Engineer: The site on this Halobacteria protein, a ligand-binding SRPBCC domain-containing protein, mixes greasy helical surface with acidic and basic side chains. How does a minibinder cover the hydrocarbon while accommodating the charges?

The target sequence is: MTDDDGSRESHTLRGAIDVTKLDAFRDAFVAIEPAASGAIDDRLDPRELRLTIPYGVAEAEKTIFTVRWTNVDDYNVHYSDTSERNLRWDIHPHDFPASPDERHFHPPPDASSTGTDVETSCLGDSPVDLVARAVHLLWRQALDEREMADINAGTNQS

The starting binder is: RTIEEIEKEIAMARLILRLLEKALERQKKRPNTARNRFVRELLEKTYREVQEMLDEAQRELEEAKRRQ

Analyst: Its two helices lie against the site. All structures and effects here come from comparing computer predictions, not from measurement. Each trial makes replacements in the binder and is judged against the baseline, the best design so far.

Engineer: What does V50L do? V50, in the binder's second helix, only grazes target R133.

Analyst: It is expected to hurt. L50 brushes target L130 and R133, while binder E49 loses its salt bridge to R133. The larger side chain may disturb that pairing.

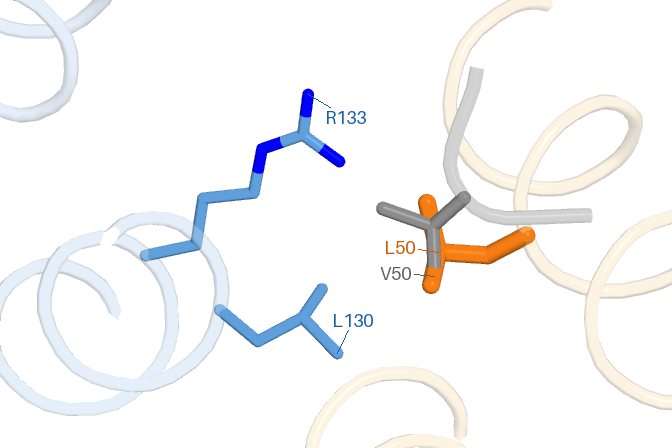
V50L beside target L130 and R133, with the old side chain gray, the new one orange and target residues blue. The close-ups each come from a single predicted structure, whose polar contacts are dashed; the description keeps to bonds found in a majority of the models.

Engineer: And A11F with R26V, both in the first helix? A11 skims target S158, while R26 lies against Q141 and forms a salt bridge with D144.

Analyst: Predicted affinity is higher, and this becomes the baseline. F11 rests on target G124, and V26 touches D144 without the bridge. A ring could cover the backbone that glycine leaves exposed, but the trial doesn't separate the two replacements.

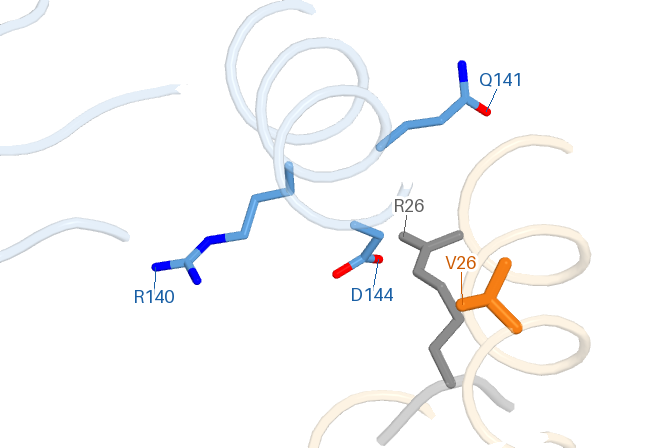
R26V with target R140, Q141 and D144.

Engineer: Take F11A, I16N, L19V and E25H. F11 covers target G124, I16 meets L130 and A134, L19 meets L137 and L138, and E25 has no stable partner.

Analyst: The modelled interaction is essentially unchanged, so the baseline stays. A11 and H25 make no lasting contact. N16 hydrogen-bonds to the backbone of target L130 and touches A134 and L137, while V19 keeps both leucines. Binder E9, R18 and V50 also gain contacts, so gains may offset losses.

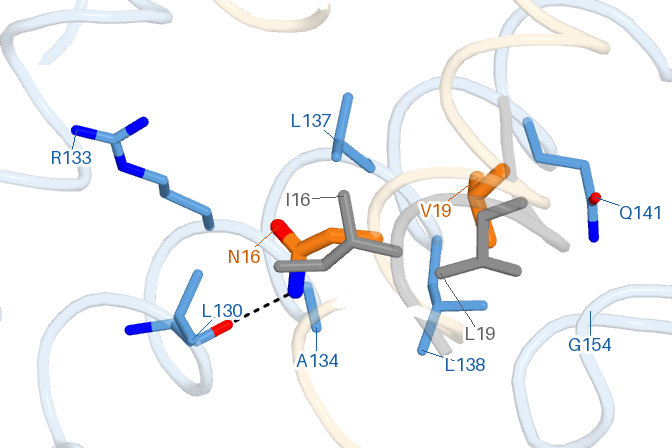
I16N and L19V near target L130, A134, L137 and L138.

Engineer: What about E7D, L15Y, I16R and R18M? E7 is free of the target, L15 grazes C122, L123, A134 and G154, I16 sits on L130 and A134, and R18 skims Q157.

Analyst: The calculation strongly disfavors them, and yields no reliable complex. Arginine at 16 would bring a long, charged side chain onto nonpolar surface, though any of the four could contribute.

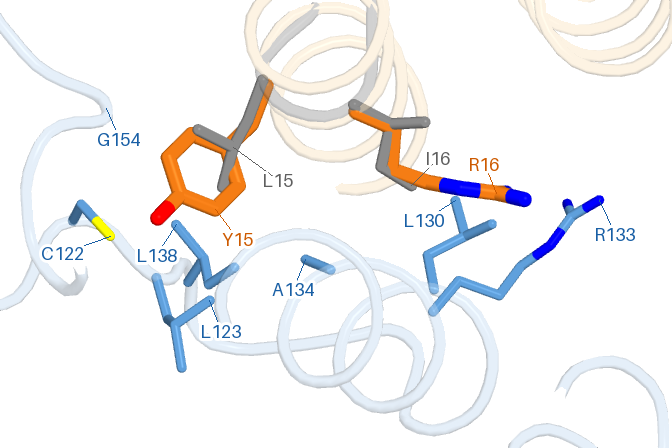
I16R and L15Y overlaid on the baseline's pose, near target L123, L130 and A134.

Engineer: Suppose I16W alone replaces the isoleucine against target L130 and A134.

Analyst: Predicted affinity is far lower, and the binder's placement becomes uncertain. Tryptophan is hydrophobic too, so the likely problem is size: its double ring may not fit between closely apposed helices.

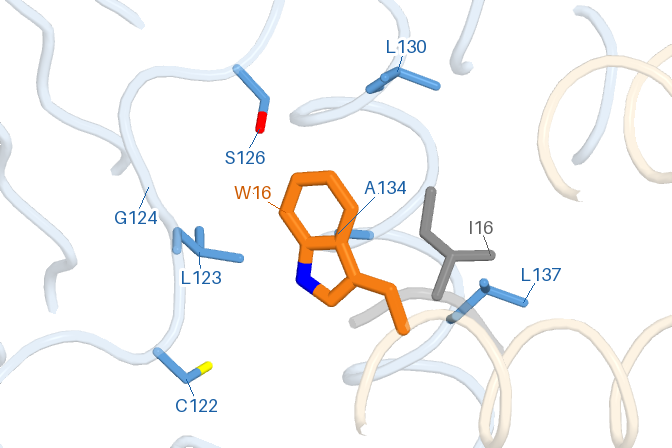
I16W with target L130, A134 and L137.

Engineer: How does I16W fare alongside E9F, L20I and R30N? Besides I16's contacts, E9 brushes target S126, P127 and L130, L20 touches L137, and the binder's loop residue R30 pairs with D144.

Analyst: The set is expected to hurt badly, with no dependable arrangement. I16W did that alone, so we learn little about the other three.

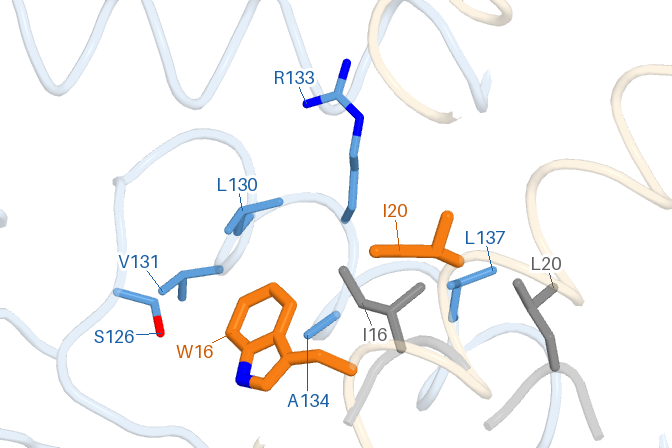
I16W and L20I near target L130, A134 and L137.

Engineer: Consider L19Y with K22Y. L19 leans on target L137 and L138, and K22 hydrogen-bonds to Q141.

Analyst: The modelled interaction gets much weaker, and no convincing complex emerges. A ring at 19 may crowd the leucines, or losing the lysine's hydrogen bond may matter.

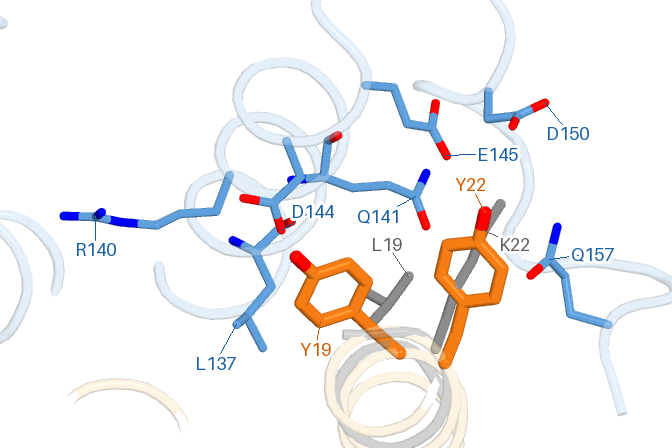
L19Y and K22Y overlaid on the baseline's pose, near target L137, Q141 and D144.

Engineer: And L19R by itself, at that same contact with target L137 and L138?

Analyst: It is heavily disfavored by the calculation, which cannot settle on a placement. The two leucines offer nothing to compensate for stripping water from a charge, which probably explains it.

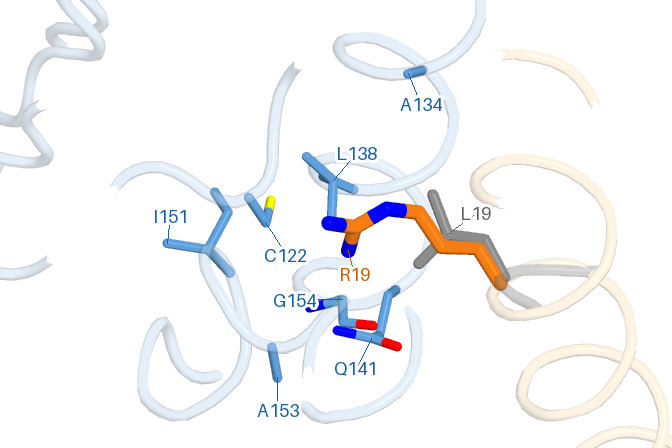
L19R overlaid on the baseline's pose, near target A134, L138 and Q141.

Engineer: What does L15Y do alone? L15 has only light contact with target C122, L123, A134 and G154.

Analyst: Predicted affinity is much lower, even though Y15 hydrogen-bonds to the backbone of target A153 and touches T155. Those contacts don't explain the loss. Perhaps leucine suits a space that a rigid ring fits poorly.

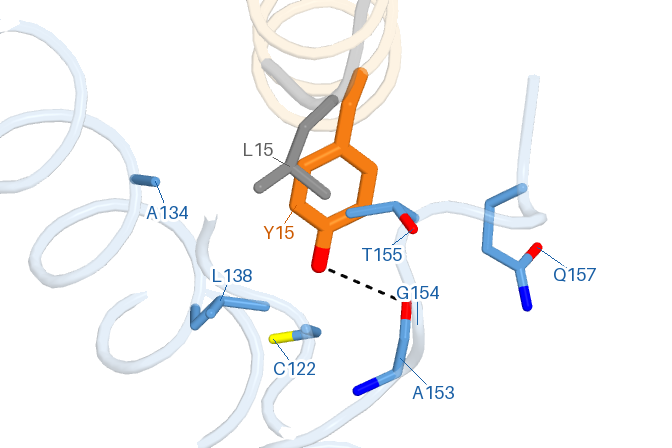
L15Y among target C122, A153, G154 and T155.

Engineer: What happens with F11L, where the ring covers target G124?

Analyst: The calculation is about indifferent, and the baseline stands. L11 has no persistent contact, which suggests that covering G124 contributes little.

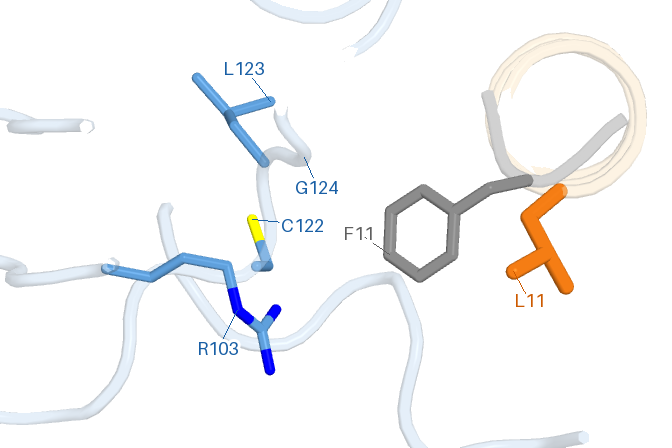
F11L near target C122, L123 and G124.

Engineer: How about E4D with L15A? E4 has no regular partner, and L15 grazes target C122, L123, A134 and G154.

Analyst: That pair is expected to hurt. D4 stays unengaged and A15 touches target T155, while binder L19 gains G154 and T155, and L43 gains R140. Alanine may leave space unfilled despite those additions, although E4D could share the cost.

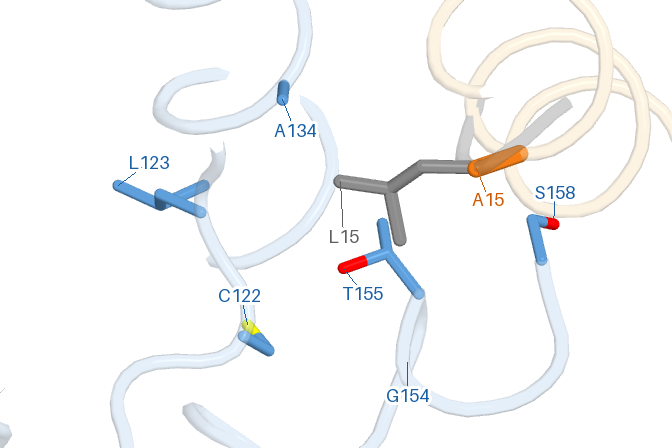
L15A with target L123, A134, G154 and T155.

Engineer: Take E9T and L19N. E9 skims target S126, P127 and L130, and L19 meets L137 and L138.

Analyst: The modelled interaction gets far weaker, leaving no trustworthy structure. Asparagine is close to leucine in size, so I suspect its polar amide is unsuited to the leucine patch, though E9T isn't excluded.

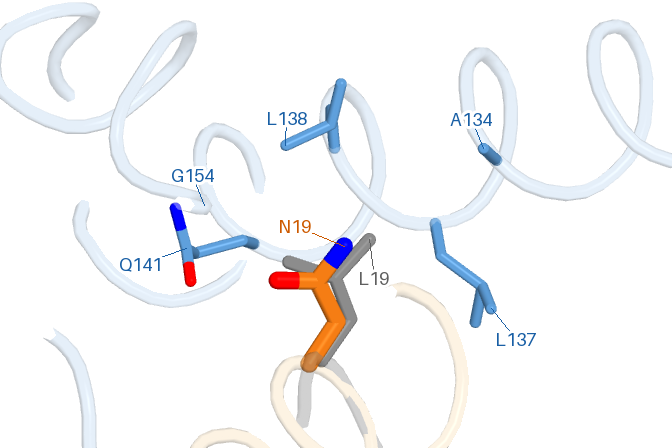
L19N overlaid on the baseline's pose, near target A134, L137 and L138.

Engineer: And E9D, shortening the glutamate that brushes target S126, P127 and L130?

Analyst: Predicted affinity is about level, so it isn't kept. D9 still grazes P127 and L130. With the same charge and marginal contact, one methylene seems to matter little.

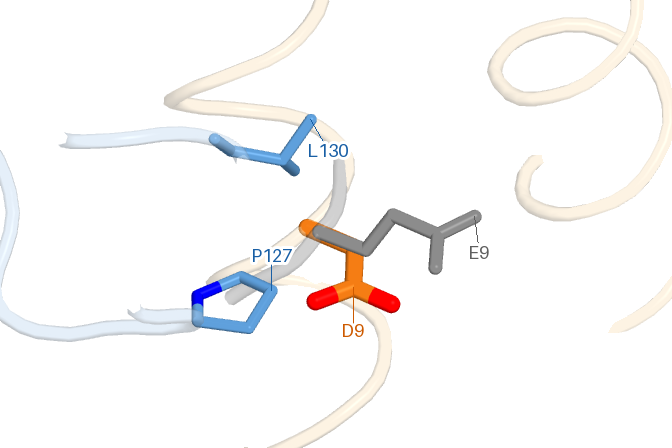
E9D beside target P127 and L130.

Engineer: What of E4I, E7F, K8L and I16M? E4 and E7 have no steady partners, K8 lies against target D125, and I16 against L130 and A134.

Analyst: The calculation disfavors the combination. I4 reaches target P97, L8 meets F96, F7 stays free, and M16 touches R133, A134 and L137. Binder L43 gains R140, but M12 loses V131. The new hydrophobic contacts may not repay that loss and the removal of a positive charge near D125.

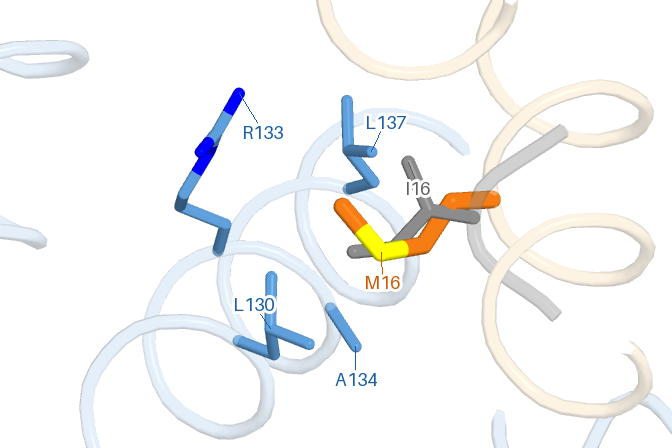
I16M with target L130, R133, A134 and L137.

Engineer: Consider E7D, L19V, L20F and E21L. Neither glutamate holds the target, L19 meets L137 and L138, and L20 meets L137.

Analyst: Predicted affinity is far lower, and the binder's position is unresolved. L19V was tolerated in another combination, so crowding by F20 is a plausible cause, though an unproven one.

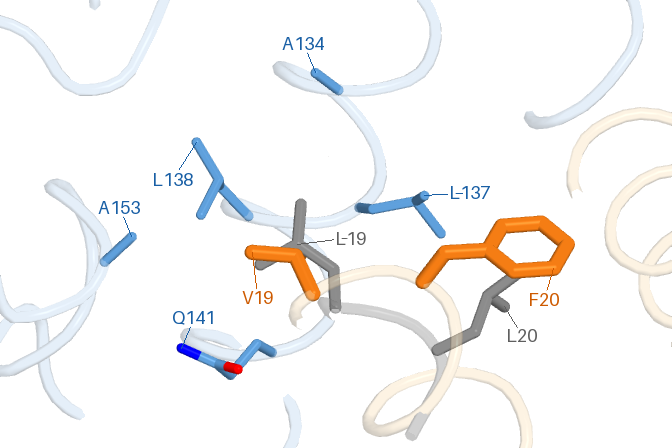
L19V and L20F near target A134, L137 and L138.

Engineer: What about E7D, E9G, M12R and L15I? E7 is unengaged, E9 and L15 make their light contacts, and M12 nestles among target L123, G124, L130 and V131.

Analyst: They are expected to hurt severely, and no credible complex results. Arginine would put a charge into methionine's largely nonpolar niche, and glycine could loosen the helix. Their shares can't be separated.

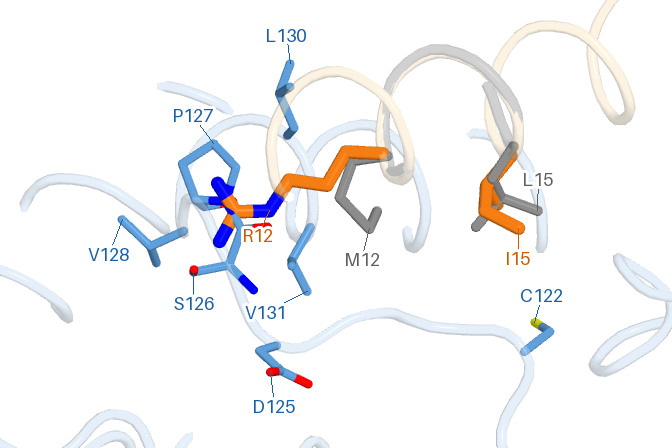
M12R and L15I overlaid on the baseline's pose, near target P127, L130 and V131.

Engineer: And M53R? That methionine, in the second helix, rests on target L130.

Analyst: The modelled interaction gets stronger, making this the new baseline. R53 keeps the L130 contact and adds a salt bridge to target D129. Its hydrocarbon stem can apparently stand in for methionine while its charged tip finds an acid.

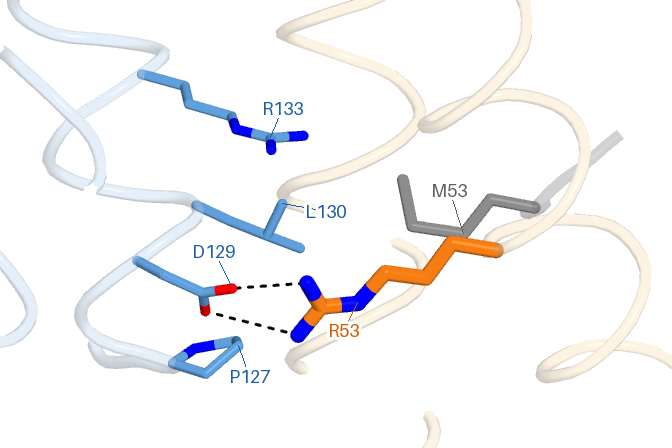
M53R with target D129, L130 and R133.

Engineer: Take E9D, V39A, L43I and E49Q. E9 now lies against target P127, V39 grazes R140, L43 grazes L137 and R140, and E49 forms a salt bridge with R133.

Analyst: Predicted affinity is lower. D9 keeps P127, A39 and I43 lose touch, and Q49 merely brushes R133. Binder M12 gains P127 and L19 gains A134, but L42 loses target I32. Since E9D was neutral earlier, the lost bridge and sparser second-helix contacts are the likelier causes.

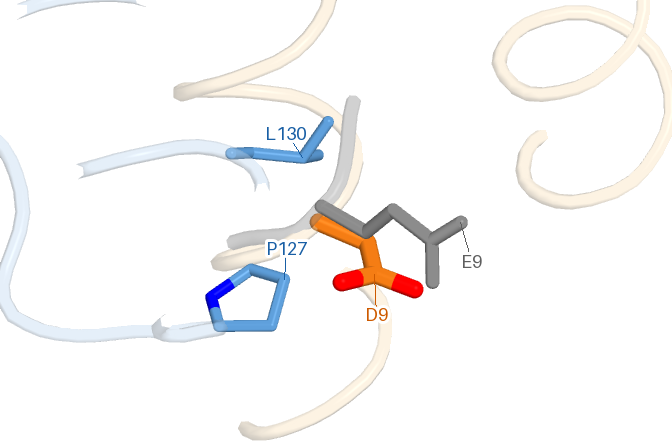
E9D near target P127 and L130.

Engineer: How do I16V, V26R, R30K and L43F fare? I16 sits on target L130 and A134, V26 touches D144, R30 pairs with D144, and L43 skims L137 and R140.

Analyst: The calculation favors them, and they are carried forward. V16 contacts target L130, R133 and A134. R26 regains Q141 and its bridge to D144, K30 keeps the loop's bridge, and F43 spreads across H136, L137 and R140. Binder M12, L19 and T46 gain contacts too. A smaller residue at 16 may let the helices settle while the ring covers more surface, but no replacement is isolated.

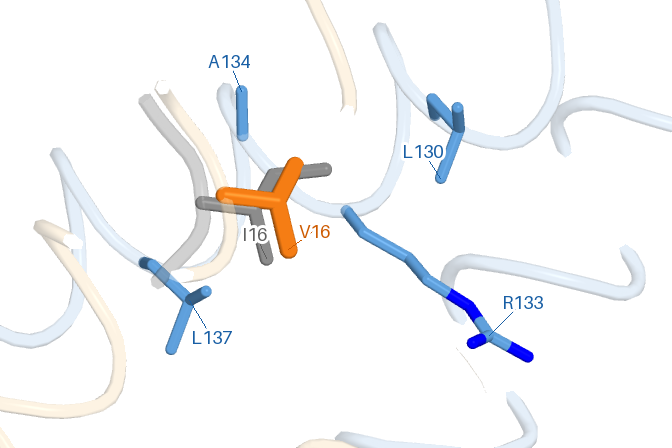
I16V with target L130, R133, A134 and L137.

Engineer: Which design comes out best overall?

Analyst: That one. It carries A11F, I16V, R30K, L43F and M53R, with position 26 back to arginine. Its complex is confidently modelled, and its predicted affinity is far higher than the starting binder's.

Its sequence is: RTIEEIEKEIFMARLVLRLLEKALERQKKKPNTARNRFVRELFEKTYREVQERLDEAQRELEEAKRRQ

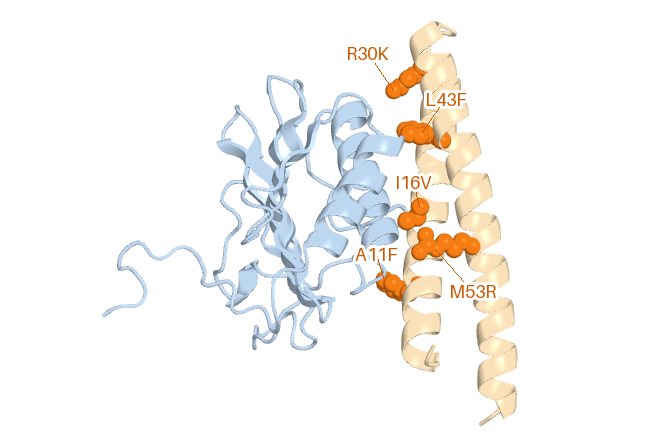
The whole final complex, with the target pale blue, the binder pale orange and side chains that differ from the start as orange spheres.

Engineer: So what does this target want from a binder?

Analyst: The predictions favor a nonpolar stripe on the first helix, with M12, L15, V16, L19 and L20 covering target L123, L130, V131, A134, L137 and L138. Position 16 suits a compact side chain, and 15 and 19 suit leucine. On the second helix, the best design sets F43 against target H136, L137 and R140, with F38 on P34 and L42 on I32.

Around that core, they favor complementary charges: binder K8 to target D125, R26 and K30 to D144, E49 to R133, and R53 to D129. R53 has the clearest support, having been changed alone. Positions 9 and 11 tolerate conservative replacements.

They argue against tryptophan at 16, tyrosine at 15, arginine at 19 and leucine at 50. Combined replacements also cast doubt on arginine at 12 or 16, asparagine or tyrosine at 19, and removing E49's charge. In these models, a charge serves best at the rim, where it can reach an opposite one.